The starting design is a nanobody set against a DUF4304 domain-containing protein from Bacillus badius.

Target sequence: MDKKNFKESIHQSLLMQGFKKQRKFFIKEGVDTLVVIDLQKSNFSNSYYINYGFIIMQLHDNNKNVNLGNTDIKLRMRAFIEDKSMPEFDLDNDKLTEEILKFSLEKEYKENIEPSLDTKGLRNLFIKYSGLENSVSPEVRGILNIG

Starting nanobody: DVQLVESGGGLVQAGGSLRLSCAASGFTISTSNMYWGRQAPGKGREWVSGIYGESGRTAYASSVKGRFTISRDNAKNTLYLQMNNLKPEDTALYYCVKREIIAIDGGGTLKIKNYWGQGTQVTVSS

A model of the two together, with the target as the first chain:
Amino acid sequence: MDKKNFKESIHQSLLMQGFKKQRKFFIKEGVDTLVVIDLQKSNFSNSYYINYGFIIMQLHDNNKNVNLGNTDIKLRMRAFIEDKSMPEFDLDNDKLTEEILKFSLEKEYKENIEPSLDTKGLRNLFIKYSGLENSVSPEVRGILNIG
Amino acid sequence: DVQLVESGGGLVQAGGSLRLSCAASGFTISTSNMYWGRQAPGKGREWVSGIYGESGRTAYASSVKGRFTISRDNAKNTLYLQMNNLKPEDTALYYCVKREIIAIDGGGTLKIKNYWGQGTQVTVSS
Repeated sequence: MDKKNFKESIHQSLLMQGFKKQRKFFIKEGVDTLVVIDLQKSNFSNSYYINYGFIIMQLHDNNKNVNLGNTDIKLRMRAFIEDKSMPEFDLDNDKLTEEILKFSLEKEYKENIEPSLDTKGLRNLFIKYSGLENSVSPEVRGILNIG
Repeated sequence: DVQLVESGGGLVQAGGSLRLSCAASGFTISTSNMYWGRQAPGKGREWVSGIYGESGRTAYASSVKGRFTISRDNAKNTLYLQMNNLKPEDTALYYCVKREIIAIDGGGTLKIKNYWGQGTQVTVSS
């Protein structure tokens, strides 16, 4: 897939999902969360990671600045190609089409982002993805009531 | 200027009900993120319930879910919290909050800015 078309397809899909662009980040407000998406170029191949993260807004209620590159909870989107999920988007894979990219973005949004726009949904991510609790701060575990 | 004025607090027996109001001015609540918070004596601030932007999607702290209902009247620019089956642990100063997310130029940094009302006291006797 061409790099320009890849980035344009992501931009259009995220705008349709209600994200707005802030520098290299795509940002969407939930009720008590903020969703942040960015693209990360692989150092080893013609591939991208699509990173997404959540900021739990009540942990930041003291008017402190929040670095968009350092969200409270971090995950990566998967590319869904031929009944497999891949942790990166390989532009040299002929099976990564615009349609597959759009499908993958929509699937990740519906399964992991849209339900997680509040803290109840965020708790469910930790049930779904074993070990995710080890990647978050004690404050995050406390506010979400997870171990 | 953003102003938030809470009302409807008072003394109530356990099991009772109260309805809190927050009159907003200087902005439109129908497109804003609005929240009720509370602070009990000797404790930190607790997020209670929020209502999201134009969609009006709502969320609740687990301690109040099923007992409290957040709502808004966009024509009156007023936020409400209906509190039912009140418990002594619900005793607190209740305040409404407008949350704003501000992009800081030149960086990947946000400022989460809160505008606070002065609060209304709710006291639940056993």

Residues are numbered sequentially along each chain, not by an antibody scheme. The binder's CDR3 pairs backbone to backbone with target loop residues V66 and L68, packs against target L34 and M57, and makes polar contacts with target D61. CDR1 and CDR2 meet the target's E29–V31 stretch.

All structures here are predictions, and every verdict on binding is computed from them rather than measured. Each trial mutates the template, the best binder so far, and is compared with it.

## Trial 1

Problem: Does G108D+N114F reduce predicted binding to the target?

Solution: Yes, it reduces it. In the template's CDR3, G108 bonds through its backbone to target L68, and N114 hydrogen-bonds to target D61 and N63. Phenylalanine cannot replace the side-chain bonding, and aspartate adds a charge, but the variant has no reliable pose to show which matters.

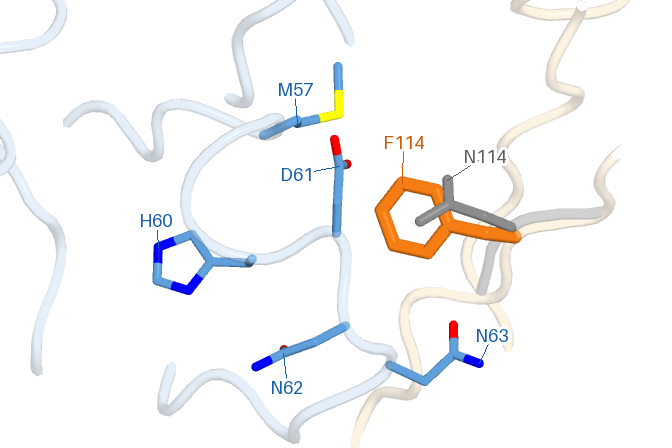
N114F near target M57 and H60–N63, with the variant laid onto the earlier pose, the old side chain gray, the new one orange and target residues blue. Dashes in these pictures mark polar contacts in a single prediction; the text counts only contacts that most of the models share.

## Trial 2

Problem: Does R57P+I112L weaken the modelled interaction between binder and target?

Solution: Yes, it weakens it, leaving the pose uncertain. R57 in CDR2 only grazes the target, while I112 in CDR3 packs against target M57, H60 and V66. Proline may strain the backbone, or leucine's different branching may spoil the fit.

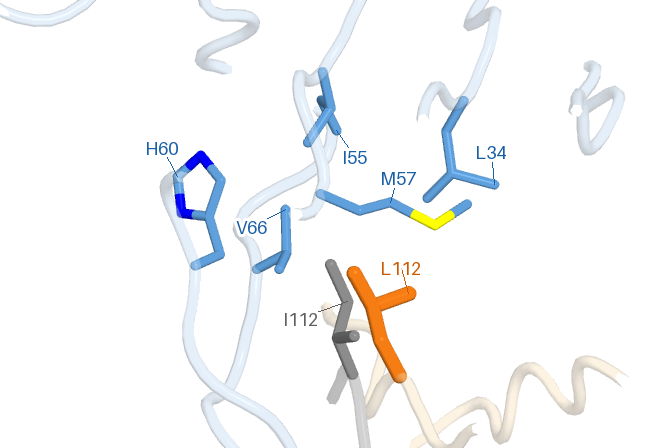
I112L with target L34, I55, M57, H60 and V66.

## Trial 3

Problem: What happens to predicted affinity when R99M+G107N is introduced?

Solution: Affinity falls. In CDR3, R99 rests on target M57 and forms a salt bridge with target D61, while G107 skims target Q22 and R23. The pair removes a charge and a flexible glycine, but without a dependable pose neither can be blamed.

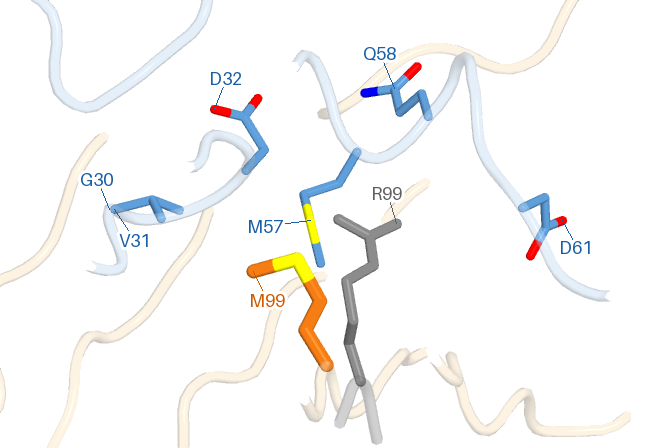
R99M with target G30–D32, M57, Q58 and D61.

## Trial 4

Problem: Is binding expected to get worse or better with I104V+G107R?

Solution: Most likely neither, so the template stays. V104 brushes target N65 as I104 does, and R107 trades glycine's faint contacts for an equally faint one with target F25. These CDR3 positions appear peripheral, which would explain their tolerance.

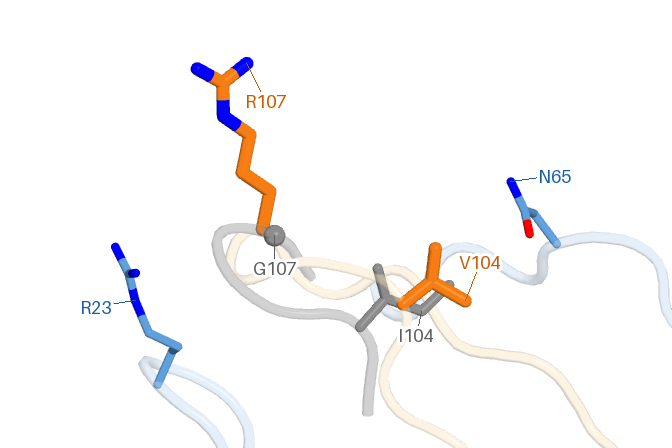
G107R and I104V with target R23 and N65.

## Trial 5

Problem: Does R99I+L110F reduce predicted binding?

Solution: Yes, it reduces it, and no clear pose emerges. Isoleucine cannot keep R99's salt bridge to target D61. L110 in CDR3 pairs with the backbone of target V66 and leans on target L68, where a rigid aromatic ring may fit poorly.

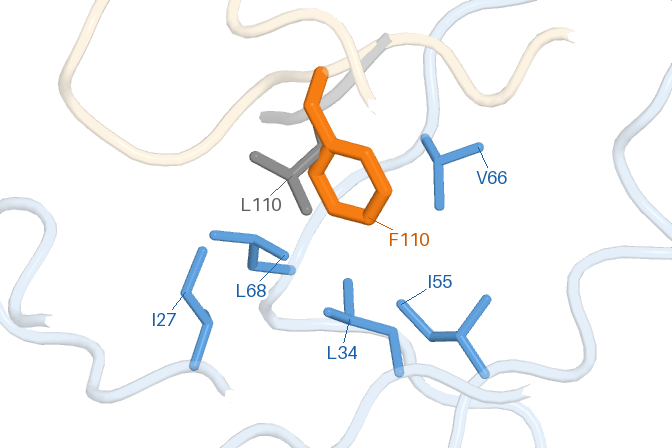
L110F with target I27, L34, I55, V66 and L68.

## Trial 6

Problem: Does Y35W+I104R weaken the modelled interaction?

Solution: Yes, it weakens it, and the binder cannot be placed reliably. Y35 in CDR1 packs on target V31 and hydrogen-bonds to its backbone. Since I104 hardly reaches the target, the bulkier tryptophan, lacking tyrosine's hydroxyl, is the likelier cause.

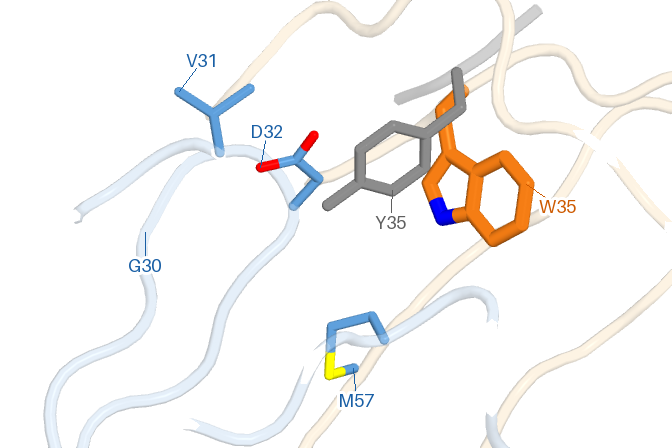
Y35W with target G30, V31, D32 and M57.

## Trial 7

Problem: What happens to predicted affinity with R57L+R99V?

Solution: Affinity falls, with no trustworthy pose. Both arginines become hydrophobic. R57 has little contact to lose, whereas short, branched valine may fail to reach target M57 as R99 does.

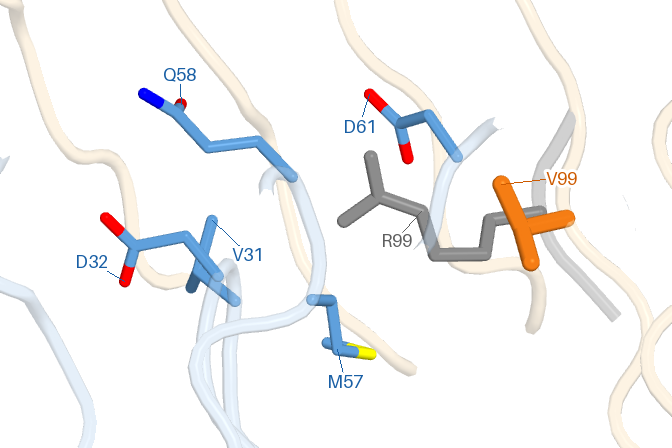
R99V near target V31, D32, M57, Q58 and D61, with the variant laid onto the earlier pose.

## Trial 8

Problem: Should T109Q+N114Q make predicted binding worse or better?

Solution: Most likely neither, and the template is unchanged. In CDR3, position 109 moves its packing from target N65 to V66, and Q114 gives up the hydrogen bonds to target D61 and N63. Binder R99 gains a salt bridge with target E29, so N114's bonds seem replaceable.

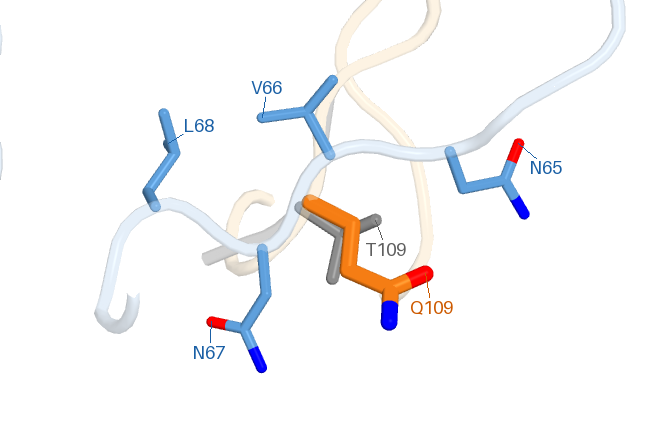
T109Q with target N65–L68.

## Trial 9

Problem: Does R99I+G108V reduce predicted binding?

Solution: Yes, it reduces it. Both positions become beta-branched, which restricts the backbone and might disturb position 108's bond to target L68. The pose is unresolved, however, and R99I also appears in an earlier loss.

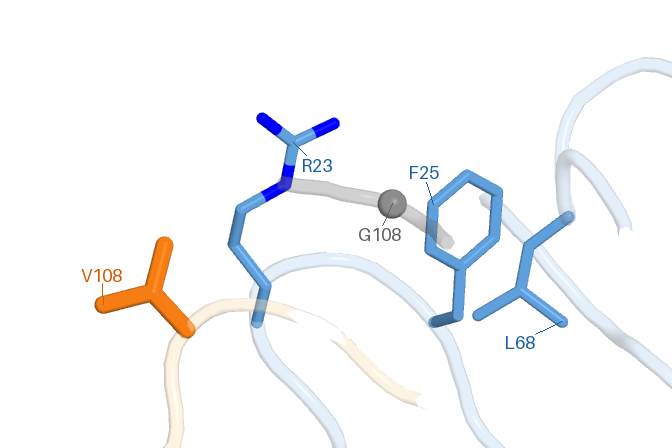
G108V near target R23, F25 and L68, with the variant laid onto the earlier pose.

## Trial 10

Problem: Does I102T+G108A weaken the modelled interaction?

Solution: No, the interaction tightens, and this variant becomes the template. A108 keeps the backbone bond to target L68, and position 102 in CDR3 has no steady target contact before or after. Binder R57 gains a hydrogen bond to the backbone of target E29. The mutated residues' contacts do not explain the gain, though alanine may steady the loop.

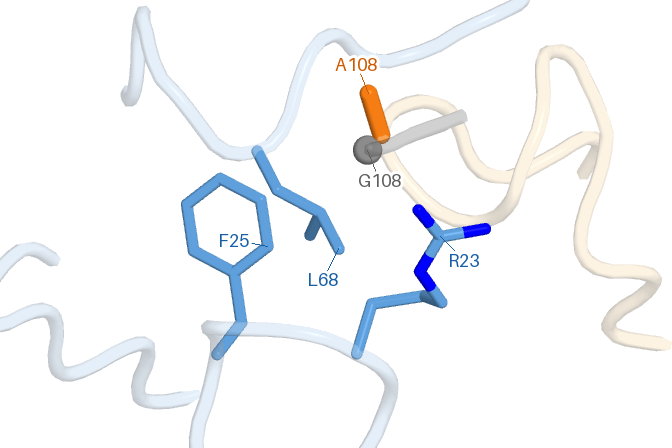
G108A with target R23, F25 and L68.

## Trial 11

Problem: What happens to predicted affinity with Y52F+R99M?

Solution: Affinity falls sharply. In this template, Y52 in CDR2 packs on target E29 and hydrogen-bonds to the backbone of target G30, while R99 packs on target M57. Both replacements remove polar groups, but no credible pose remains to explain the drop.

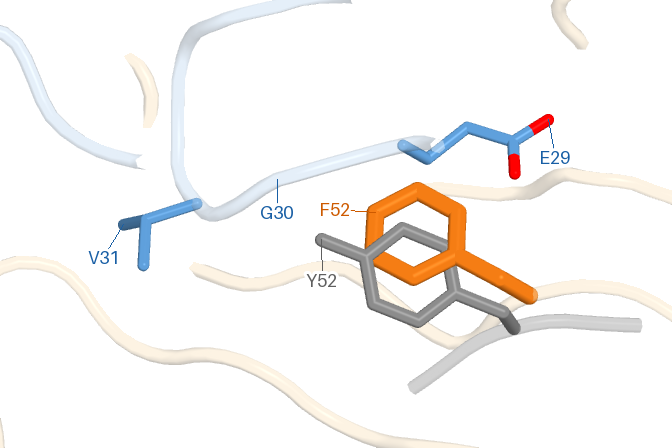
Y52F with target E29, G30 and V31.

## Trial 12

Problem: Is binding expected to get worse or better with N33S+I112T?

Solution: Much worse, most likely, and the pose becomes doubtful. N33 in CDR1 hydrogen-bonds to target E29, and I112 pairs with the backbone of target N63. Serine may be too short, or threonine too polar for a position that starts out against target M57 and V66.

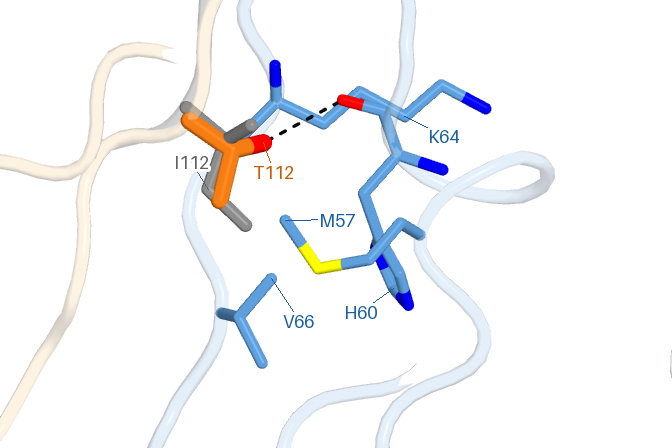
I112T with target M57, H60, K64 and V66.

## Trial 13

Problem: Does Y52F+L110I reduce predicted binding?

Solution: No, it increases it greatly, and both mutations enter the template. F52 loses the bond to target G30 but still packs on target E29, which now forms a salt bridge with binder R57. I110 keeps the backbone pairing and extends its packing from target L68 to F25, V36 and V66. Filling this hydrophobic patch plausibly helps, although L110I is not tested alone.

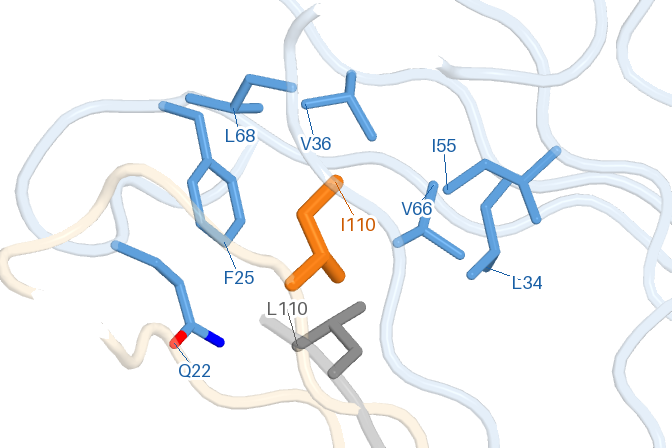
L110I with target Q22, F25, L34, V36, I55, V66 and L68.

## Trial 14

Problem: Does A103Q+K113Y weaken the modelled interaction?

Solution: Yes, it weakens it greatly. In CDR3, A103 nestles against target Q22, R23 and F25, whereas Q103 gains a hydrogen bond to Q22 but loses the other two. Y113 only brushes target N63, where K113 packs. The pose shifts and binder R57 loses its salt bridge, suggesting that the bulkier pair unseats the binder.

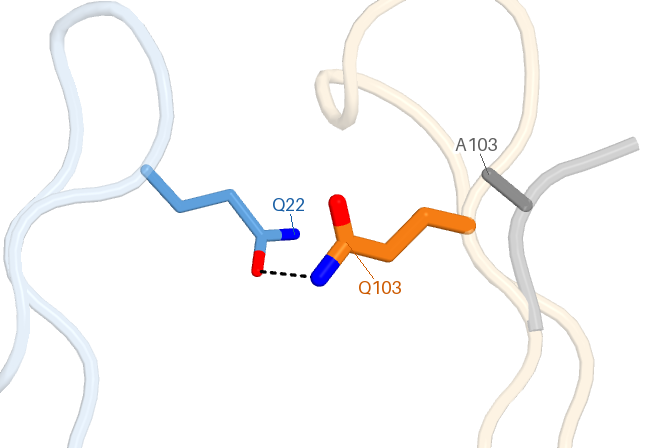
A103Q with target Q22, the old binder laid onto the new pose.

## Trial 15

Problem: What happens to predicted affinity with F52L+A59E?

Solution: Affinity falls. In CDR2, L52 still packs on target E29, but E59 loses alanine's close contact with target V31. The pose shifts, and binder R57's salt bridge again breaks. An acid probably sits poorly beside hydrophobic V31 and acidic E29.

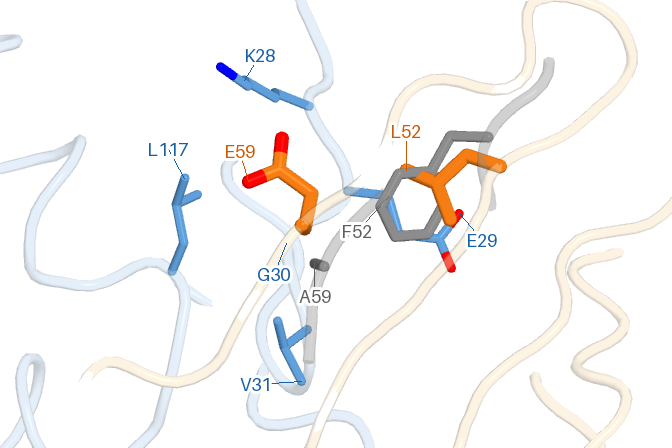
A59E and F52L with target K28–V31 and L117.

## Trial 16

Problem: Should R99M+A108Y make predicted binding worse or better?

Solution: Better, most likely, and this becomes the template. M99 packs on target L34 as well as M57. Y108 keeps the backbone bond to target L68 and adds packing on target K24. Both extend nonpolar contact, so either may help. R99M also appears in two losses, so its effect may depend on the surrounding mutations.

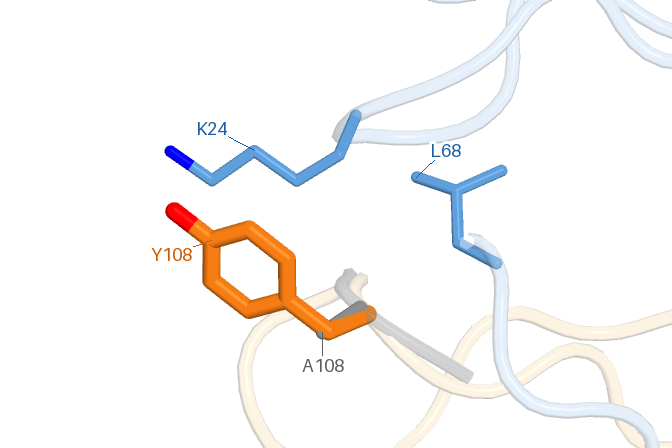
A108Y with target K24 and L68.

## Trial 17

Problem: Does T102P+Y108S reduce predicted binding?

Solution: Yes, it reduces it greatly, and the binder takes a different pose. T102 only skims target Q22 and F25, but P102 lands on target K74, L132 and S135. S108 leaves target K24 and L68 for S130. Proline may reshape CDR3, while serine gives up the ring's packing.

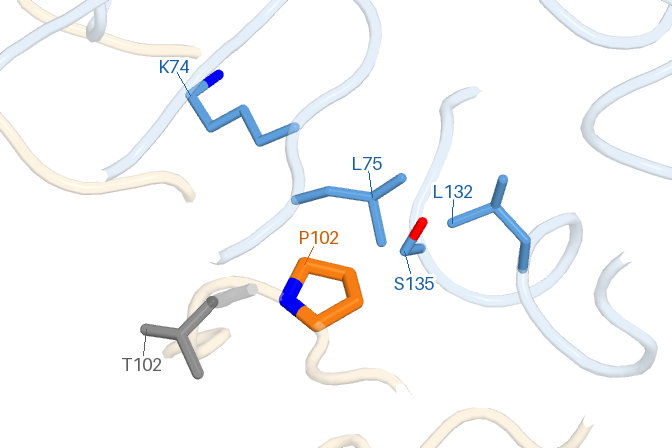
T102P with target K74, L75, L132 and S135, the old binder laid onto the new pose.

## Trial 18

Problem: Does M99L+I112F weaken the modelled interaction?

Solution: Yes, it weakens it greatly, leaving no convincing pose. M99 packs on target L34 and M57, and I112 on target L34 and I55. Branched leucine and a bulky ring may crowd this shared surface.

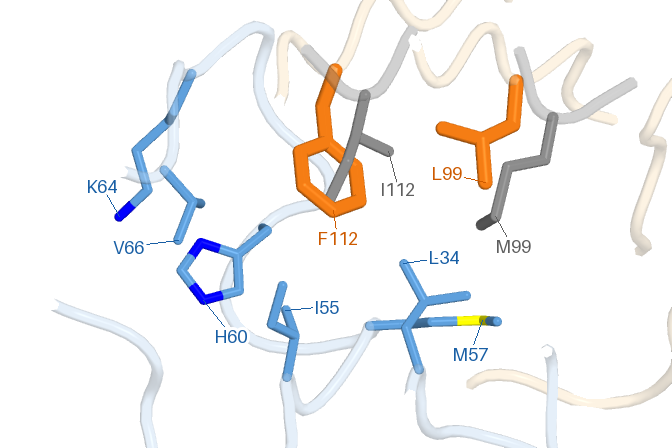
I112F and M99L with target L34, I55, M57, H60, K64 and V66.

## What the target wants

The best design comes from trial 16 and carries Y52F+R99M+I102T+G108Y+L110I. It is predicted to bind far better than the start, with a confidently modelled interface.

Final nanobody: DVQLVESGGGLVQAGGSLRLSCAASGFTISTSNMYWGRQAPGKGREWVSGIFGESGRTAYASSVKGRFTISRDNAKNTLYLQMNNLKPEDTALYYCVKMEITAIDGGYTIKIKNYWGQGTQVTVSS

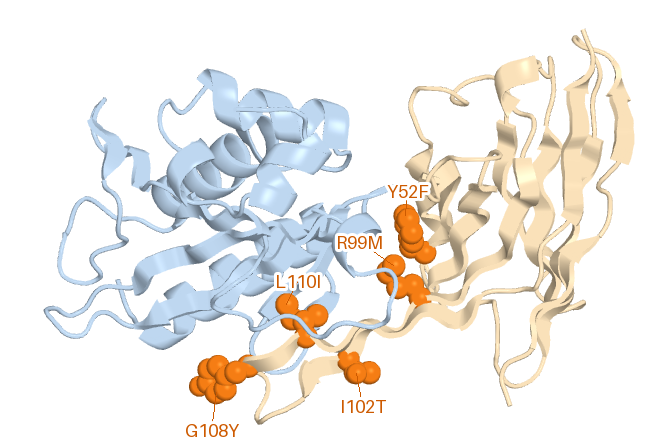
The final complex, with the target pale blue, the binder pale orange and side chains that differ from the start as orange spheres.

Because mutations come in pairs, these preferences are inferences. The predictions favor a CDR3 whose backbone pairs with target V66 and L68 through positions 110 and 108, with tyrosine at 108 covering target K24. They favor aliphatic side chains on the target's hydrophobic patch: I110 against F25, V36 and I55, I112 against L34 and I55, I101 against I27 and L34, and flexible M99 against L34 and M57.

Around target E29–V31, they favor hydrogen bonds from binder N33 and Y35, a salt bridge from R57, and packing from F52 and small A59. Alanine also suits position 103, beside target R23 and F25.

They disfavor variants that replace I112, put aromatic rings at 110 or branched residues at 99, enlarge 35 or 103, add an acid at 59 or 108, or bring proline into 57 or 102.